Biochemist: The target is a DUF7344 domain-containing protein from Halorubraceae: MTSQGLDACLELVADRRRRRIVRELRQTKDGEITVEALVDRLHDSEWAREDDSHLERDRIALHLHHNHLPKMADFDVVEYDADSGTVRYRPHERLEAILDSLPEESIPPSP

The starting antibody Fv is: VH: QVQLVQSGAEVVKPGASVKVSCKASGYTFTYGSIHWVRQAPGQGLEWIGSIRTAFEDTNYAQKFQGRATLTVDTSISTAYMELSRLRSDDTAVYYCTREPNLSLPELGVWGKGTTVTVSS VL: DIVMTQTPLSLSVTPGQPASISCKSSQSLLRSFGYNYLSWYLQKPGQSPQSLIYKASNRASGVPDRFSGSGSGTDFTLKISRVEAEDVGVYYCGQNIDGRITFGSGTKVEIK

Folding the sequences together gives this model.
Amino acid sequence: MTSQGLDACLELVADRRRRRIVRELRQTKDGEITVEALVDRLHDSEWAREDDSHLERDRIALHLHHNHLPKMADFDVVEYDADSGTVRYRPHERLEAILDSLPEESIPPSP
Amino acid sequence: QVQLVQSGAEVVKPGASVKVSCKASGYTFTYGSIHWVRQAPGQGLEWIGSIRTAFEDTNYAQKFQGRATLTVDTSISTAYMELSRLRSDDTAVYYCTREPNLSLPELGVWGKGTTVTVSS
Amino acid sequence: DIVMTQTPLSLSVTPGQPASISCKSSQSLLRSFGYNYLSWYLQKPGQSPQSLIYKASNRASGVPDRFSGSGSGTDFTLKISRVEAEDVGVYYCGQNIDGRITFGSGTKVEIK
């Protein structure tokens, strides 16, 4: 176990939104999902800011396409094709172990 | 310009180990993976294994499991392949190649190869 | 491991004529979104391999359009519509459906 590999895992999971995205990807069959379907899951879970119980699907898609999925792809955690809107999760045991050791994150109450 | 610069040729005895280096430049080294592929004289390409440079997790071909060790030093953007308990049939050119974490092409940049000769 | 079978093992082609190389995998390389994780590489004499085709049919950057890939599942083909002298070398298919690569044995292309 090296500090470099751990530091990379911690950098990826430091973002609350990215932690939720990874948890949703882990629940997909074979780690494969369209961006559209991922938006649906995040929208249904009210993934957005805690003070906003309803975030528009277009805004979730913007966050995924311009921030989170490119960063996760750079770390080779996902295979992401922006043109076709497809995502394939590439699991990592240490990354998932770190996520599983974190305290459970509450879902904001329904308005 | 993305480049992979490999260490020079090695002549080693049977039973010894060899460690080949692959220095990367022109991209963020912690993005993506480095693969190692060898080619024995007059033969085809043989995959040894890969390492995701950010996480340092490795995959090995079954044939090399337990003999090959892939590591990285991100402070100098360098990947290493060590092969132990060398035999004469390990004589080959050893390549490093980059798999970017975004689309394409999968193995688009290759080192020039390091010739390892196992000689009694 | 997924076995990759290339045919023919060698080709001798008159310049300007087409060439076709077959690659068959022991398991399907197709995933849910229609991607086939099959690549083609060319190794010119004295050089490192270079990428030609990825995901079965997409040309790598800078590859001339006389190169085309096709196929799905277990059967794949690389075609060169008009072979030129610079196309001489050994062509390999390689699969990477799960991060563990295996290559075909190679097809040597020569000019008559």

Where does it sit?

Structural biologist: VH covers the target's N-terminal helix and the region around Phe75 and Asp76, while VL meets the strands carrying Glu32, Glu79 and Arg88. Numbering is sequential along each chain, and residues without a VH or VL label are the target's. All structures and outcomes here are predictions, untested by experiment.

Biochemist: Is the mutant with VL Y37L in CDR-L1 and VL K55F in CDR-L2 worth pursuing for binding?

Structural biologist: No, it is predicted to bind far worse. VL Tyr37 hydrogen-bonds to Glu79, and VL Lys55 forms a salt bridge with it. Hydrophobic replacements can do neither, which may be why no reliable pose emerges.

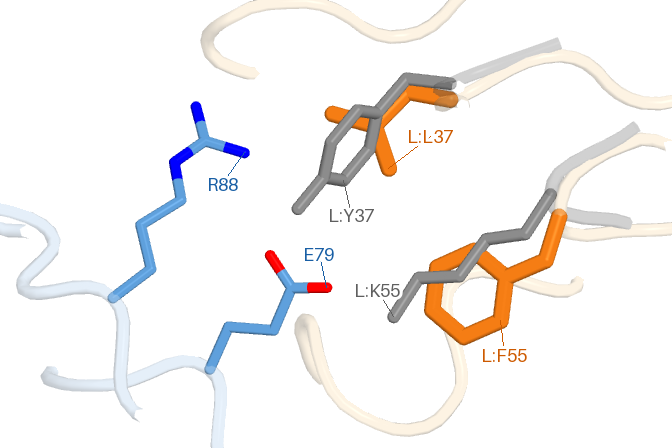
VL Y37L and K55F overlaid on the earlier pose near Glu79 and Arg88, with old side chains gray, new ones orange and target residues blue. Each close-up shows one of several predicted models, with close polar atoms joined by dashes; the text follows the consensus of the predictions, so the two can differ.

Biochemist: Does VH T30R in CDR-H1, with VH E99R in CDR-H3, strengthen, weaken or preserve binding?

Structural biologist: Strengthens, by this estimate. VH Thr30 only grazes the target, whereas arginine reaches Glu11 for a salt bridge and lies against Phe75. VH Arg99 makes little contact here, but removes a negative charge beside Asp76. Either could help on this acidic surface, and both carry forward.

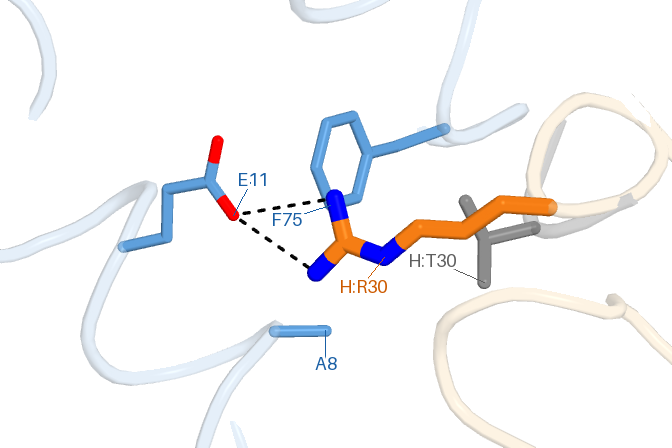
VH T30R with the target's Ala8, Glu11 and Phe75.

Biochemist: In which direction do VH E56D in CDR-H2 and VL F33W in CDR-L1 push binding?

Structural biologist: Downward, in the prediction. The shorter VH Asp56 keeps the hydrogen bond to Thr2. VL Trp33 covers Glu32, Ile33, Thr34 and Thr86, as phenylalanine does, and adds Val87. Elsewhere, VH Ser33 loses its hydrogen bond to Asp76. The bulkier ring may shift the fit, but I cannot separate the two mutations.

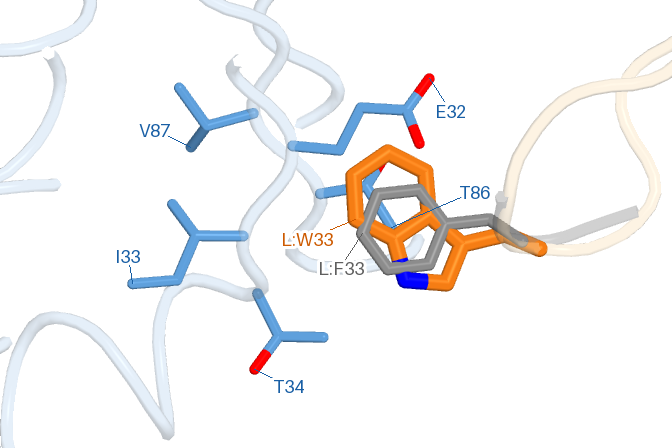
VL F33W with the target's Glu32, Ile33, Thr34, Thr86 and Val87.

Biochemist: What is your verdict on VH R99Q with VL D98G in CDR-L3: a help, a hindrance or neither?

Structural biologist: A large predicted hindrance. VH Arg99 only brushes Asp76 and Glu79, as VL Asp98 does Arg88, yet the mutant has no dependable pose. Such light contacts do not explain that. Lost charge could contribute, or glycine could loosen CDR-L3.

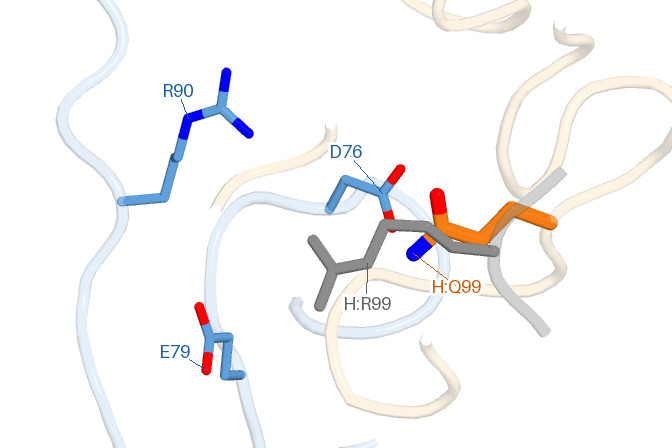
VH R99Q with the target's Asp76, Glu79 and Arg90.

Biochemist: Summarise the binding consequence of VL F33L alone.

Structural biologist: Enhanced binding, as modelled. Leucine still rests against Glu32, Ile33 and Thr86, and its backbone now hydrogen-bonds to Glu32. VL Tyr35 gives up a hydrogen bond to Asp81 but settles against Thr86, and VL Tyr37 against Arg88. A smaller hydrophobic side chain seems to let the loop seat better. This becomes the best design so far.

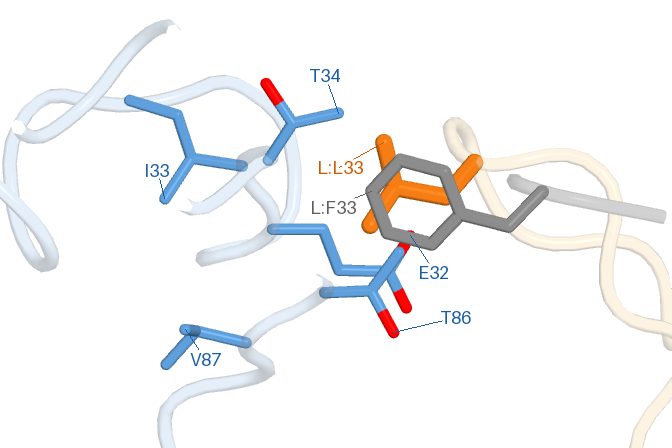
VL F33L with the target's Glu32, Ile33, Thr34, Thr86 and Val87.

Biochemist: Is VL R31K, also in CDR-L1, worth pursuing?

Structural biologist: Not for binding, which is predicted to be about unchanged. Lysine keeps the hydrogen bond to Asp30's backbone and the positive charge near Arg88, but loses arginine's salt bridge with Glu32. Meanwhile Glu79 trades its salt bridge with VL Lys55 for one with VH Arg99. The changes may balance, and the mutation is set aside.

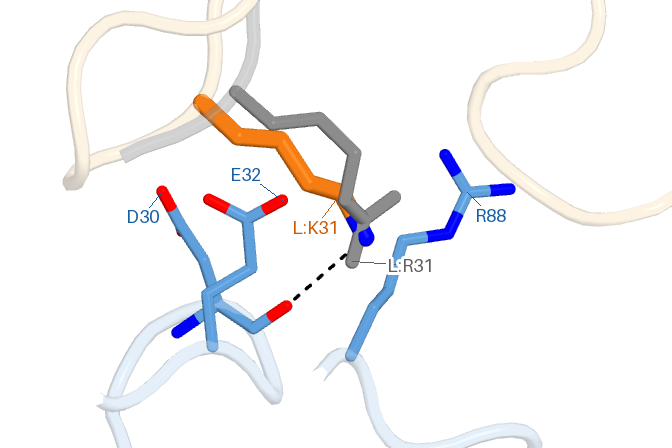
VL R31K with the target's Asp30, Glu32 and Arg88.

Biochemist: What is your estimate for VH A54L in CDR-H2 with VL S32D in CDR-L1?

Structural biologist: They greatly weaken binding, by this estimate. VL Ser32 hydrogen-bonds to Glu32 and the backbone of Lys29; aspartate loses those bonds and puts a negative charge beside Asp30. VH Leu54 keeps alanine's contact with Phe75 and adds Gln4 and Ala8, but VH Arg30 loses both Glu11 and Phe75. Repulsion, crowding or both could be responsible.

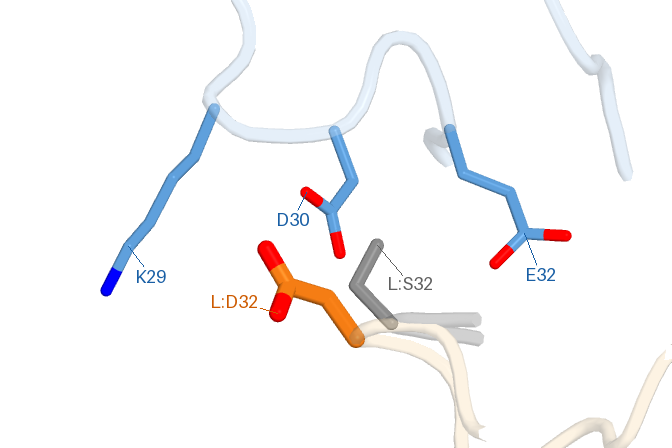
VL S32D with the target's Lys29, Asp30 and Glu32.

Biochemist: Which way does VH S103L, in CDR-H3, push binding?

Structural biologist: Nowhere much; predicted binding stays put. Leucine lies against Tyr80, which serine hardly reaches, but VL Arg31 loses its contacts with Glu32 and Arg88. The added hydrophobic contact brings no net benefit, so serine stays.

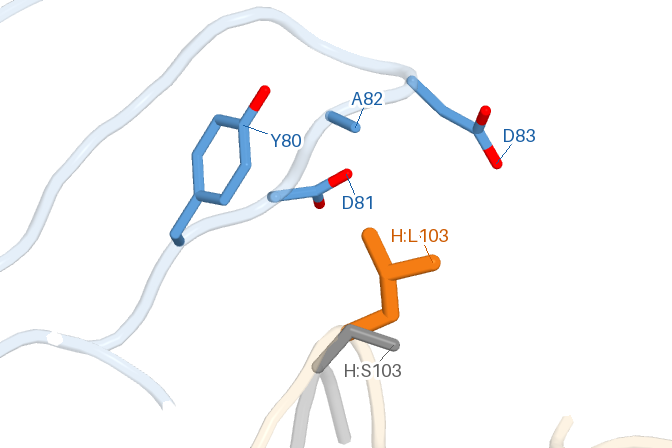
VH S103L with the target's Tyr80, Asp81, Ala82 and Asp83.

Biochemist: Are VH S33R in CDR-H1 and VH F55P in CDR-H2 a help, a hindrance or neither?

Structural biologist: A severe hindrance, computationally. VH Ser33 hydrogen-bonds to Asp76, and VH Phe55 fills a largely hydrophobic patch formed by Ala8, Cys9, Leu12, Phe75, Val77 and His92. The mutant finds no convincing pose. Proline probably cannot fill that patch, and arginine may be too long for serine's place despite its suitable charge.

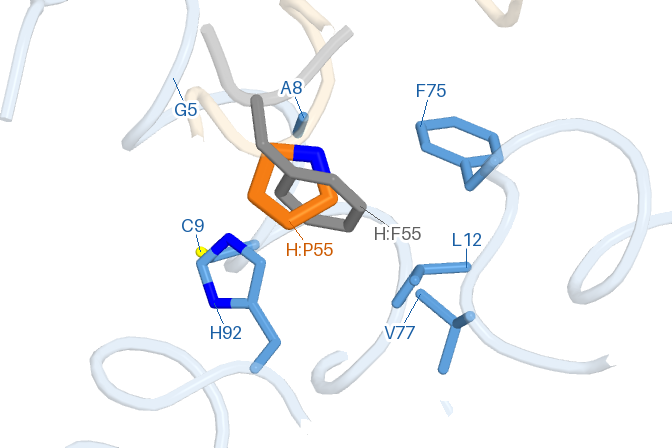
VH F55P overlaid on the earlier pose, with the target's Ala8, Cys9, Leu12, Phe75, Val77 and His92.

Biochemist: Summarise the consequence of VH R52H with VH A54N, both in CDR-H2.

Structural biologist: Greatly reduced binding is predicted. VH Arg52 hydrogen-bonds to the backbone of Asp76, Arg90 and Pro91, a network histidine is probably too short to span. Asparagine puts a polar group where VH Ala54 meets Phe75. No trustworthy pose remains to show which matters more.

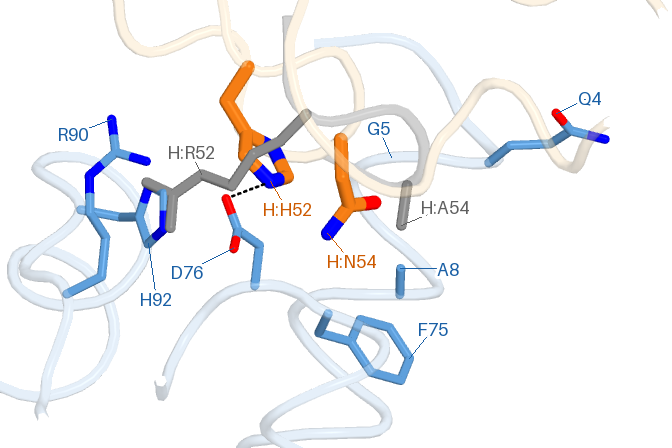
VH R52H and A54N with the target's Phe75, Asp76, Arg90 and His92.

Biochemist: Is a mutant combining VH P100K in CDR-H3 with VL R31K worth pursuing?

Structural biologist: Yes, it is predicted to bind better, and both mutations carry forward. VL Lys31 behaves as it does alone, with VH Arg99 again bridging to Glu79, and VL Ser32 gains a hydrogen bond to Asp30. Since VL R31K alone is neutral, VH P100K seems to make the difference, at least in this pairing. Neither proline nor lysine there touches the target consistently, so the effect may come through loop flexibility or overall charge.

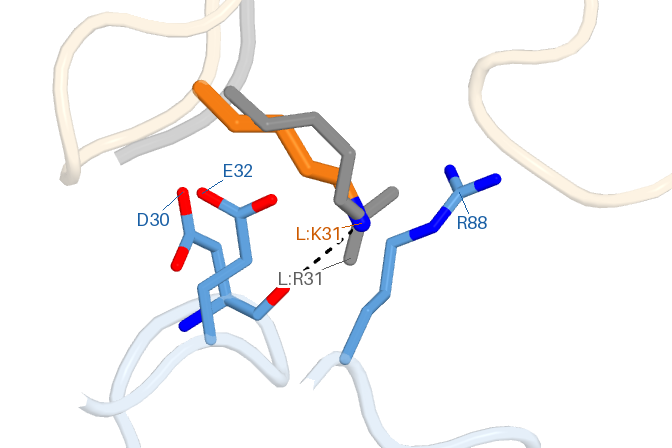
VL R31K with the target's Asp30, Glu32 and Arg88.

Biochemist: Does VH F55L with VL Y37F strengthen, weaken or preserve binding?

Structural biologist: Weakens, by this estimate. VH Leu55 stays in the hydrophobic patch but no longer reaches Leu12 or Val77. In the best design so far, VL Tyr37 hydrogen-bonds to Glu32; phenylalanine lacks the hydroxyl and keeps only the contact with Arg88. Either loss could account for the decline.

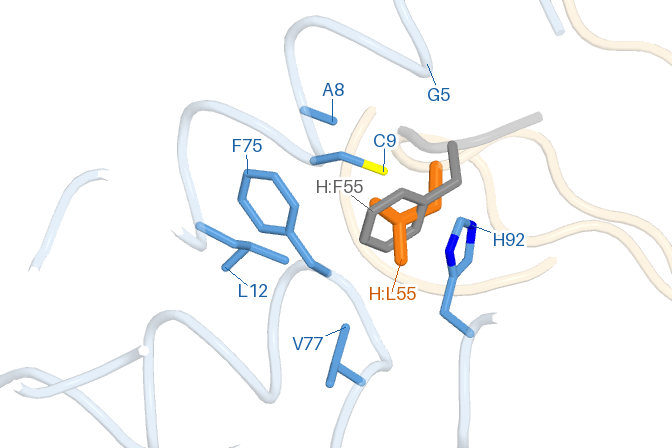
VH F55L with the target's Ala8, Cys9, Leu12, Phe75, Val77 and His92.

Biochemist: In which direction does VH R99K push binding?

Structural biologist: Neither way, as modelled. VH Arg99 now forms salt bridges with both Asp76 and Glu79, close to Arg90, and lysine reproduces them. A long, positively charged side chain seems sufficient. Arginine stays.

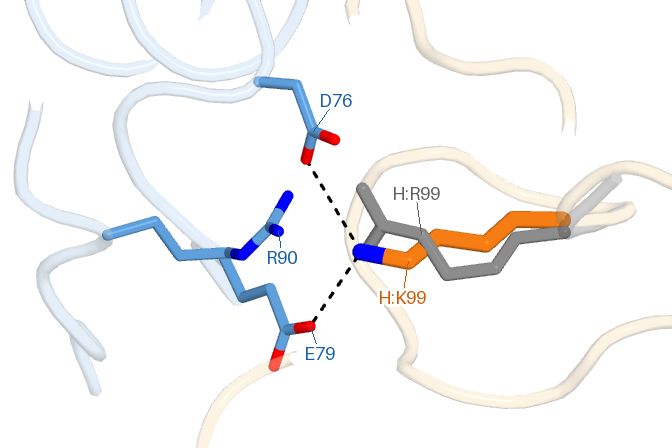
VH R99K with the target's Asp76, Glu79 and Arg90.

Biochemist: And your verdict on VL K31Q with VL S32N?

Structural biologist: Neither help nor hindrance, in the prediction. VL Gln31 loses lysine's hydrogen bond to Asp30 and its contact with Glu32, but also removes the like charge near Arg88. VL Asn32 keeps a backbone hydrogen bond to Asp30 and trades serine's other bond there for bonds to Glu32's backbone. These may offset each other, and neither mutation is kept.

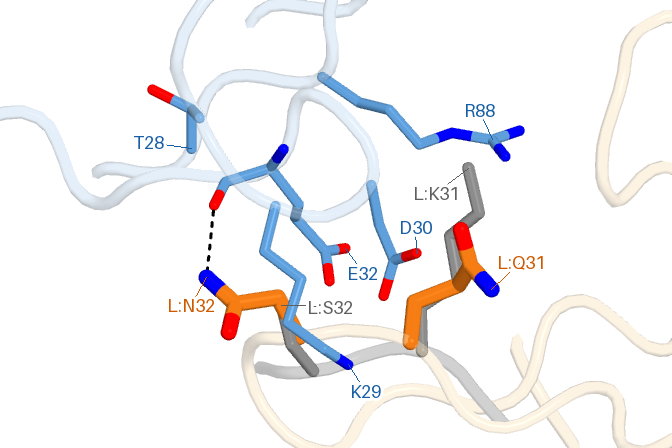
VL K31Q and S32N with the target's Lys29, Asp30, Glu32 and Arg88.

Biochemist: Which design is best overall?

Structural biologist: The one with VH T30R, E99R and P100K plus VL R31K and F33L. It has a confidently modelled interface and is predicted to bind far better than the start: VH: QVQLVQSGAEVVKPGASVKVSCKASGYTFRYGSIHWVRQAPGQGLEWIGSIRTAFEDTNYAQKFQGRATLTVDTSISTAYMELSRLRSDDTAVYYCTRRKNLSLPELGVWGKGTTVTVSS VL: DIVMTQTPLSLSVTPGQPASISCKSSQSLLKSLGYNYLSWYLQKPGQSPQSLIYKASNRASGVPDRFSGSGSGTDFTLKISRVEAEDVGVYYCGQNIDGRITFGSGTKVEIK

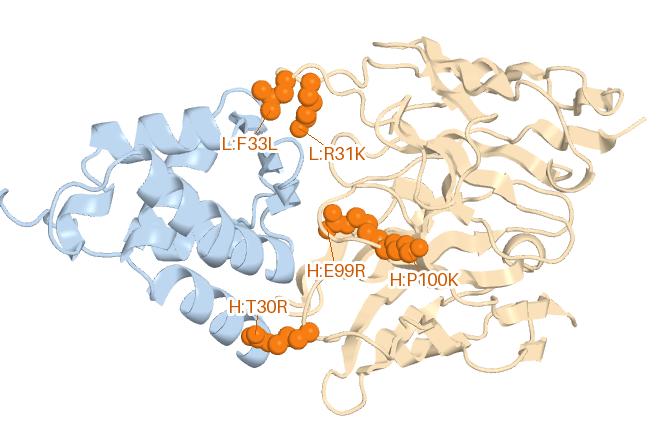
The final complex, with the target pale blue, the binder pale orange and side chains that differ from the start as orange spheres.

Biochemist: So what does this target want from a binder?

Structural biologist: The predictions favor an aromatic VH Phe55 in the hydrophobic patch, VH Arg52 against the target's backbone, and small residues at VH 33 and 54. They favor positive charge facing the acids: arginine at VH 30 for Glu11, and arginine or lysine at VH 99 for Asp76 and Glu79, with lysine over proline at VH 100. In VL, they favor a compact leucine at 33, tyrosine at 37 and an uncharged polar residue at 32, while 31 is tolerant.

They disfavor negative charge beside Asp30 or Asp76, extra bulk at VL 33 or VH 54, shorter side chains at VH 52 or 55, and removing the hydroxyl at VL 37. Those warnings rest on paired mutations, so each is an inference.